# Mutating a nanobody against a VOC domain-containing protein

Target, a VOC domain-containing protein: MKPPSAIMETALYTDDLDAAEAFYRDVFGLEVVRRLPGQFVFFRCGRQMLLIFDPQQSGRANPDNPIPRHGAVGQGHFCFYAKDKSEVDAWKARFETLGIPLEHYHRWPNDSYSVYIRDPAGNSVEVGEGKLWGFE

Starting nanobody binder, numbered sequentially like the target: DVQLVESGGGLVQPGGSLRLSCAASESISSKKNIAWYRQGPGEQRELVAVIRSGGSIRYADSVKGRFTISRDNAKNMVYLLMSNLRPEDTAVYYCNRLNYLPWGQGTQVTVSS

Predicted starting complex, target first:
Amino acid sequence: MKPPSAIMETALYTDDLDAAEAFYRDVFGLEVVRRLPGQFVFFRCGRQMLLIFDPQQSGRANPDNPIPRHGAVGQGHFCFYAKDKSEVDAWKARFETLGIPLEHYHRWPNDSYSVYIRDPAGNSVEVGEGKLWGFE
Amino acid sequence: DVQLVESGGGLVQPGGSLRLSCAASESISSKKNIAWYRQGPGEQRELVAVIRSGGSIRYADSVKGRFTISRDNAKNMVYLLMSNLRPEDTAVYYCNRLNYLPWGQGTQVTVSS
Repeated sequence: MKPPSAIMETALYTDDLDAAEAFYRDVFGLEVVRRLPGQFVFFRCGRQMLLIFDPQQSGRANPDNPIPRHGAVGQGHFCFYAKDKSEVDAWKARFETLGIPLEHYHRWPNDSYSVYIRDPAGNSVEVGEGKLWGFE
Repeated sequence: DVQLVESGGGLVQPGGSLRLSCAASESISSKKNIAWYRQGPGEQRELVAVIRSGGSIRYADSVKGRFTISRDNAKNMVYLLMSNLRPEDTAVYYCNRLNYLPWGQGTQVTVSS
């Protein structure tokens, strides 16, 4: 059996689902694939999914829902892929134009760049060059 | 959709106090994270204080101990009490849901002798 070749889903948690929906849709242009008010919103991102849950719902015991419970307290993190520094800088400029506070802009030892912001729940959102991990 | 309007800005001397108000167009529920931000001349917008839906509160290090955020759900209000003001606190202050678009007009705070 070969090792898995991809992560299909990233899950994050929020206490304000409609703010999270607006953020990922309007800042990043992600397509909402499915939503259930008060419970979750799911976005497509290429061949991957970004799943945003209210942890009060995803962690709650529910005998009518066979899917195992999950939830987290605190802030998560994930990184959107950027093909090069030019793309990272374009996202940085967009965040500045939108009035979204930049938390950090970083040059890694291998000369790759990342920019960091926070989503409405305080999750850390990075846009980083694939070069960081040797991608293309 | 919750509409948030900032007010209470003005001119104040260093060391003075000011209370900003954030009026909601509808009920501010325990499910909303509400934050104050500020943007000084030529600066990036920065988070100043947040009151989360669960009641937890965080402050930027630059204002901790001087600013107090509070919420009055019965009046649909969020407040920022600013004490011991410094010239560096001069900015347009915005009340918003955390990183939510669009932004309101803000309220100007000027700390000057």

All structures and effects described here are computed, and none has been confirmed by experiment.

## Leu98Phe

Each mutant is compared with the parent sequence, the best binder so far, and replaces it only where stated. Leu98Phe lies in the binder's CDR3 loop; the leucine has no assigned contacts because the starting complex cannot be modelled reliably.

When introduced into this binder, Leu98Phe is predicted to improve binding, and the mutant becomes the parent sequence. The phenylalanine rests against target Gly122. Glycine has no side chain, so its exposed backbone may offer a surface for the flat ring.

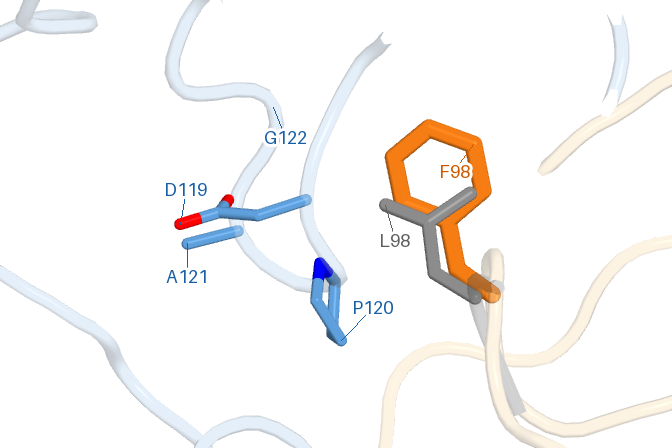
Leu98Phe near target Pro120 and Gly122, with the old side chain in gray, the new one in orange and target residues in blue. Each close-up shows one of several predicted models, with close polar atoms joined by dashes; the text counts only contacts that most of the models share.

## Asn99Arg

Binder Asn99, in CDR3, forms a hydrogen bond to the backbone of target Arg118. In the presence of Asn99Arg, predicted binding appears greatly diminished. No reliable complex emerges. Arginine is probably too long to keep the bond, and it brings positive charge toward a target arginine.

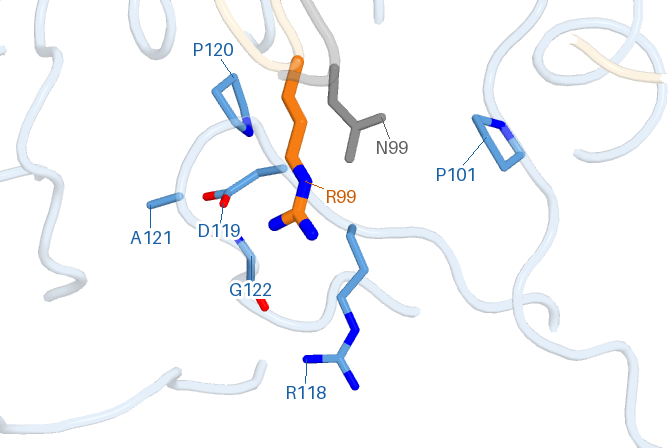
Asn99Arg near target Arg118 and Pro120.

## Asn33Leu, Phe98Ile and Tyr100Arg

Binder Asn33, in CDR1, hydrogen-bonds to target Asp15. In CDR3, Phe98 touches target Gly122, and Tyr100 lies against target Ala19 and Ala22.

Within the binder, these changes decrease its predicted affinity for the target. Its placement becomes uncertain. Losing a polar side chain or either aromatic ring could be responsible, but the effects cannot be separated.

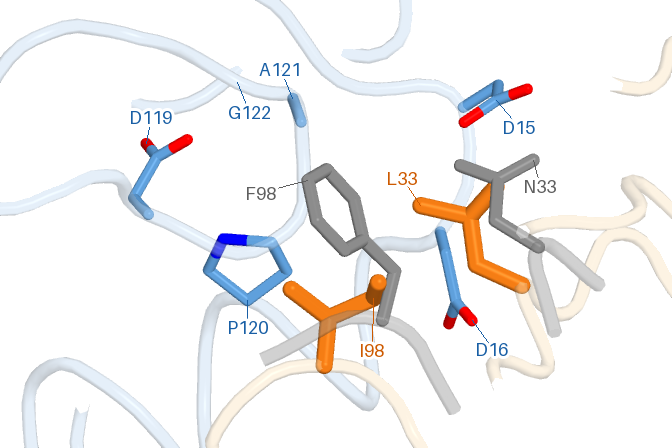
Asn33Leu and Phe98Ile near target Asp15, Asp16 and Gly122.

## Phe98Gln

This mutation replaces the binder ring that sits on target Gly122. When introduced, Phe98Gln improves modelled binding and is carried forward.

Gln98 lies against target Pro120. Elsewhere, the backbone of binder Asn33 gains a hydrogen bond to target Asp16, while binder Lys32 loses its salt bridge to that residue. Framework Gln44 now touches target Pro101 and hydrogen-bonds to the backbone of target Leu102. The benefit may therefore come from a resettling of the wider interface.

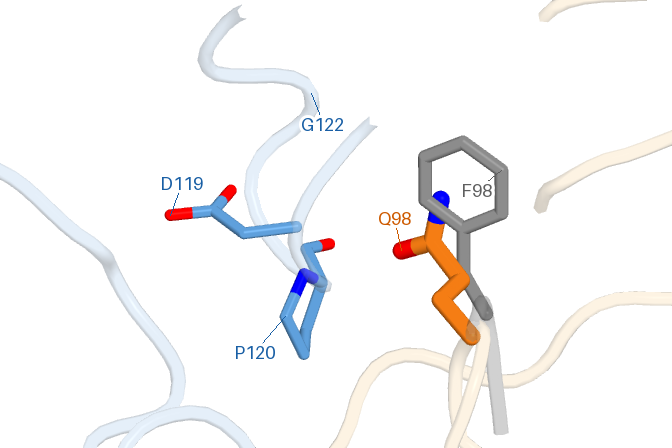
Phe98Gln near target Asp119, Pro120 and Gly122.

## Asn33Asp, Arg52Phe and Leu101Phe

Binder Asn33 hydrogen-bonds to target Asp15 and Asp16, Arg52 in CDR2 forms a salt bridge with target Asp15, and Leu101 in CDR3 touches target Leu98.

In the presence of these mutations, computed binding appears sharply diminished. The complex is no longer well defined. Adding a negative charge and removing a positive one beside two aspartates is a plausible cause, although the bulk of Phe101 may also matter.

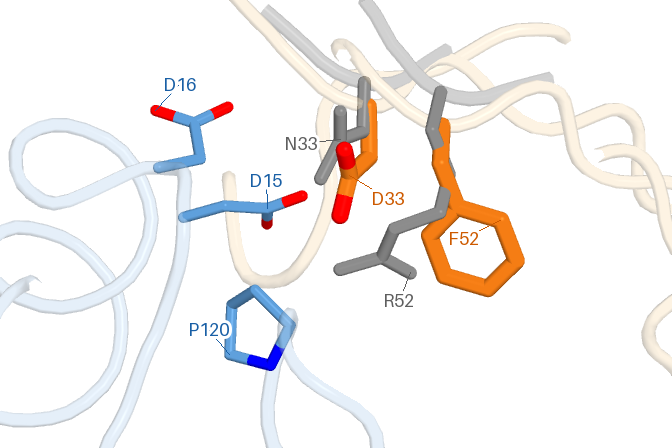
Asn33Asp and Arg52Phe near target Asp15, Asp16 and Pro120.

## Arg97Lys

Binder Arg97, in CDR3, forms a salt bridge with target Asp16 and leans on target Ala19. Within the binder, the Arg97Lys change markedly decreases its expected affinity.

The mutant has no dependable binding orientation. Since lysine keeps the charge, the site probably needs arginine's longer reach or its flat guanidinium group, which can engage both oxygens of a carboxylate.

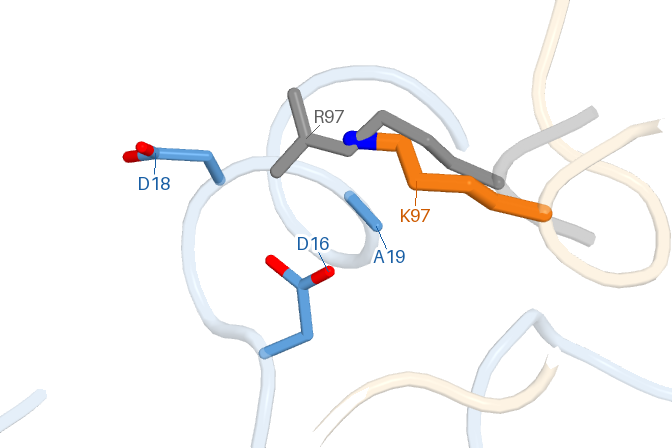
Arg97Lys near target Asp16, Asp18 and Ala19.

## Lys31Arg, Arg52Met and Gln98Phe

Binder Lys31, in CDR1, forms a salt bridge with target Asp54 and a hydrogen bond with target Gln56. Binder Arg52 pairs with target Asp15, and binder Gln98 touches target Pro120. When introduced together, these mutations are predicted to improve binding, and all three enter the parent sequence.

Arg31 keeps lysine's partners and also lies against target Asp15, hydrogen-bonding to its backbone. Met52 gives up the salt bridge and only grazes target Gln75, Ala121 and Gly122. Phe98 spreads across target Arg118, Pro120 and Gly122.

Binder Ser53 gains a hydrogen bond to target Asp15, while binder Asn33 trades the target's aspartates for the backbone of Pro120. Binder Gln44 shifts from target Pro101 to Glu96. No single mutation can be credited, but phenylalanine's return suggests that the best residue at 98 may depend on its surroundings.

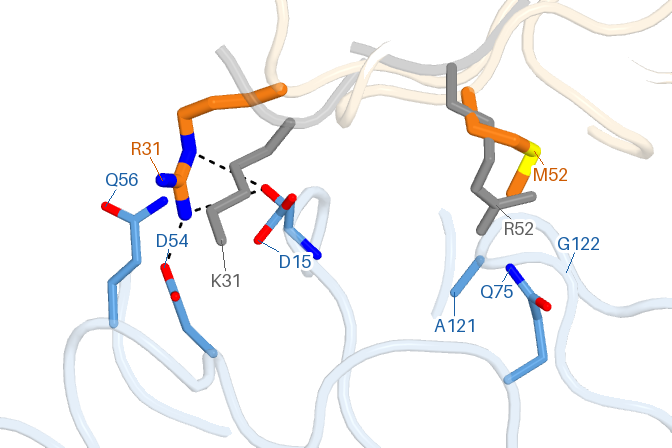
Lys31Arg and Arg52Met near target Asp15, Asp54, Gln56 and Gln75.

## Phe98His

Binder Phe98 now covers target Arg118, Pro120 and Gly122. In the presence of Phe98His, modelled binding appears strongly diminished.

Histidine touches target Pro120 and hydrogen-bonds to its backbone but loses the other partners, so the new bond seems a poor exchange for broad packing. This is an incomplete explanation, since glutamine did well with similarly limited contact in an earlier background.

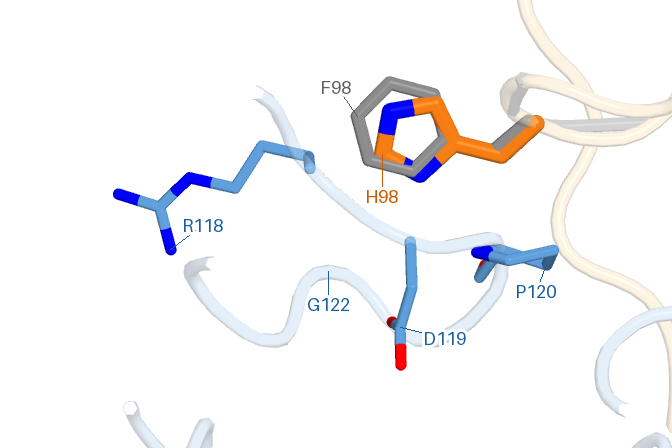
Phe98His near target Arg118, Pro120 and Gly122.

## Arg31Phe, Asn33Asp and Ser53Asn

Binder Arg31 engages target Asp15, Asp54 and Gln56. Binder Asn33 bonds to the backbone of target Pro120, and Ser53, in CDR2, to target Asp15.

Within the binder, these changes greatly decrease its predicted affinity. No clear binding mode remains. Losing the positive charge at 31 and adding a negative one at 33 probably both suit this acidic region poorly, though neither is isolated here.

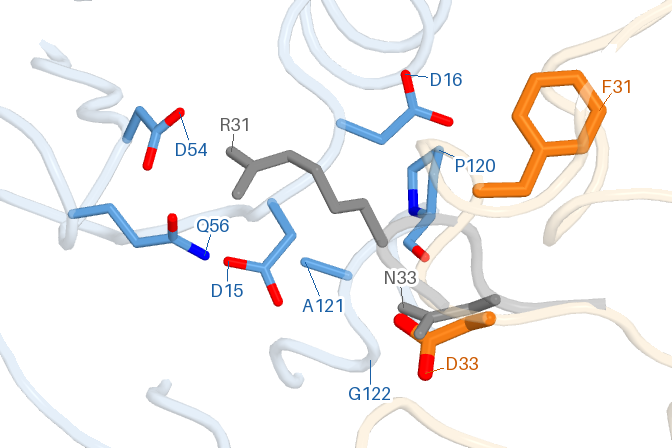
Arg31Phe and Asn33Asp near target Asp15, Asp54, Gln56 and Pro120.

## Arg58His

Binder Arg58, in CDR2, lies close to the similarly charged target Arg118. When introduced, Arg58His has essentially no effect on predicted binding, and the parent sequence keeps its arginine.

Histidine makes no persistent contact with the target. Any repulsion it relieves is apparently minor, perhaps because long, flexible arginines can turn away from each other.

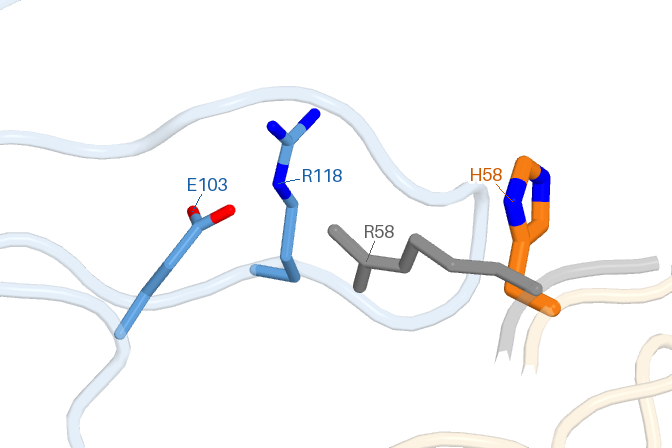
Arg58His near target Glu103 and Arg118.

## Arg31Tyr, Arg97Phe and Leu101Gly

Binder Arg31 and Arg97 form salt bridges with target Asp54 and Asp16, respectively, while binder Leu101 meets target Leu98. In the presence of these mutations, computed binding appears severely diminished.

The binder cannot be placed with confidence. Neither aromatic residue can form a salt bridge, and glycine has no side chain to pack, so each mutation is a possible cause.

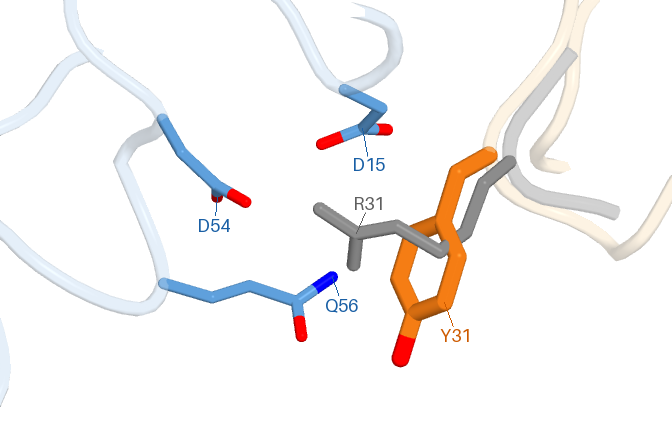
Arg31Tyr near target Asp15, Asp54 and Gln56.

## Arg31Tyr

Here the binder arginine that links target Asp15, Asp54 and Gln56 is replaced alone. Within the binder, the Arg31Tyr change steeply decreases its predicted affinity.

The complex again becomes uncertain, so this mutation would suffice to explain the preceding result. Tyrosine can hydrogen-bond but lacks the positive charge with which both lysine and arginine pair with target Asp54.

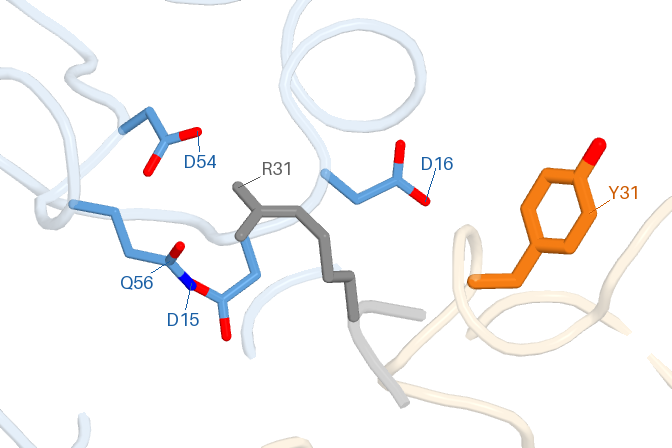
Arg31Tyr near target Asp15, Asp16, Asp54 and Gln56.

## Arg31Lys, Lys32His and Met52Thr

Beside Arg31 and its polar network, binder Lys32 only brushes target Asp16. Binder Met52 makes light contact with target Gln75, Ala121 and Gly122. When introduced together, these mutations are expected to impair binding severely.

No convincing complex forms in the model. Lysine served at 31 earlier, when binder Arg52 paired with target Asp15; with both arginines gone, that aspartate may be poorly held. The mutations at 32 and 52 could also contribute.

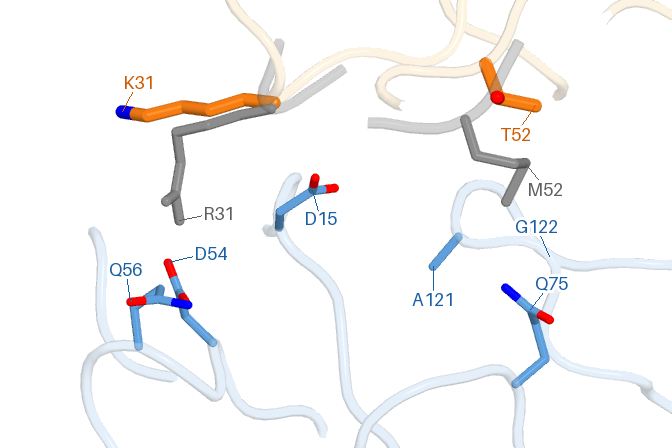
Arg31Lys and Met52Thr near target Asp15, Asp54, Gln56 and Gln75.

## Phe98Lys

This mutation removes the binder ring from target Arg118, Pro120 and Gly122. In the presence of Phe98Lys, predicted binding appears greatly diminished.

The binding orientation is unresolved. Unlike the neutral phenylalanine and glutamine, lysine would put a positive charge near target Arg118, probably at the further cost of shedding its surrounding water.

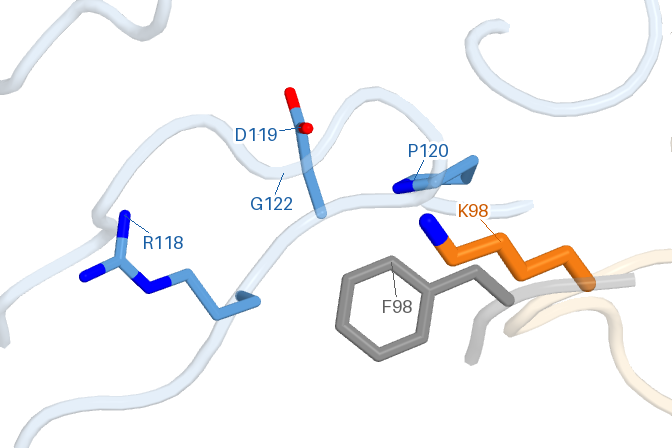
Phe98Lys near target Arg118, Pro120 and Gly122.

## Ser53Asp

Binder Ser53 touches target Asp15 and hydrogen-bonds to it. Within the binder, the Ser53Asp change decreases its modelled affinity.

Asp53 still touches target Asp15, but the hydrogen bond gives way to neighboring negative charges. Binder Arg31 also loses its bond to target Gln56, suggesting that the repulsion disturbs nearby contacts.

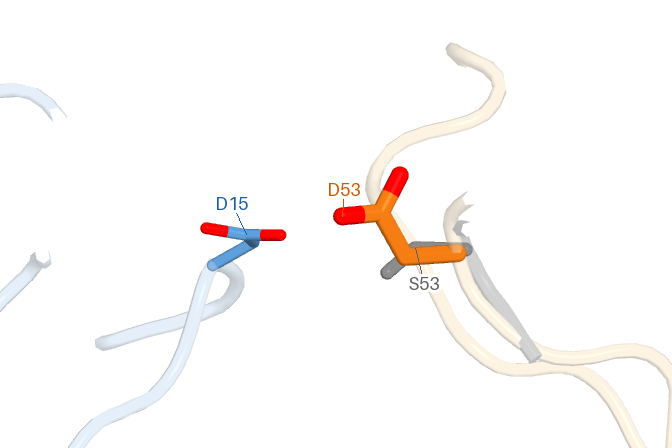
Ser53Asp beside target Asp15.

## Ser53Arg, Tyr100Phe and Leu101Phe

Binder Ser53 bonds to target Asp15, while binder Tyr100 and Leu101 rest on target Ala19 and Leu98, respectively. When introduced together, these mutations are predicted to impair binding heavily.

The model finds no reliable arrangement. Arginine complements aspartate in charge but may not fit in serine's space. Crowding at 101 or loss of the tyrosine hydroxyl could equally be responsible.

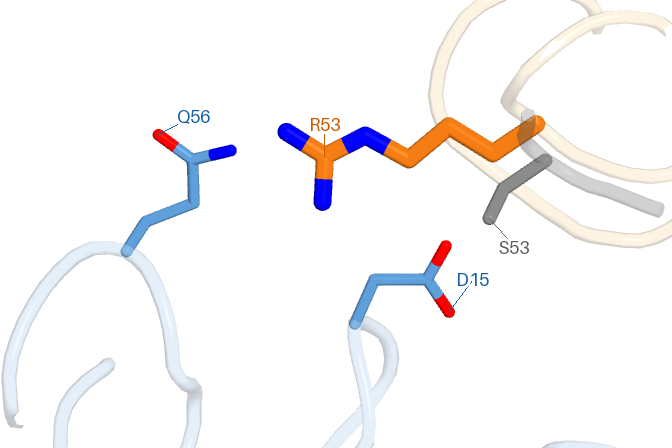
Ser53Arg near target Asp15 and Gln56.

## The final sequence

The best design carries Lys31Arg, Arg52Met and Leu98Phe. Its complex is confidently modelled, and its predicted binding far exceeds that of the starting nanobody.

Final sequence: DVQLVESGGGLVQPGGSLRLSCAASESISSRKNIAWYRQGPGEQRELVAVIMSGGSIRYADSVKGRFTISRDNAKNMVYLLMSNLRPEDTAVYYCNRFNYLPWGQGTQVTVSS

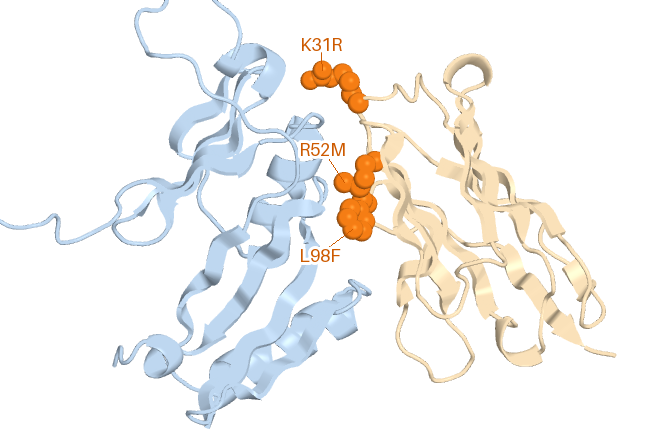
The final complex, with the target in pale blue, the binder in pale orange and side chains that differ from the start as orange spheres.

## What the target wants from a binder

At the target's acidic patch, the predictions favor binder Arg31 reaching Asp15, Asp54 and Gln56, binder Arg97 pairing with Asp16, and a small hydrogen-bond donor, serine, at 53 beside Asp15. Along target Arg118 to Gly122, they favor asparagines at 33 and 99 bonding to the backbone, and phenylalanine at 98, although glutamine does better in an earlier background.

Binder Tyr100 and Leu101 supply packing against target Ala19 and Leu98. Framework Tyr37, Gln44, Arg45 and Trp103 extend the interface over target Glu96, Leu98, Gly99 and Pro101. These residues are never mutated alone, so their requirements are less certain, while position 58 tolerates arginine or histidine.

The predictions argue against tyrosine at 31, aspartate at 53, lysine at 97, histidine or lysine at 98, and arginine at 99. Aspartate at 33 and phenylalanine at 101 are also suspect, though they appear only in combinations. Overall, the favored side chains match this target in length and shape as well as in charge.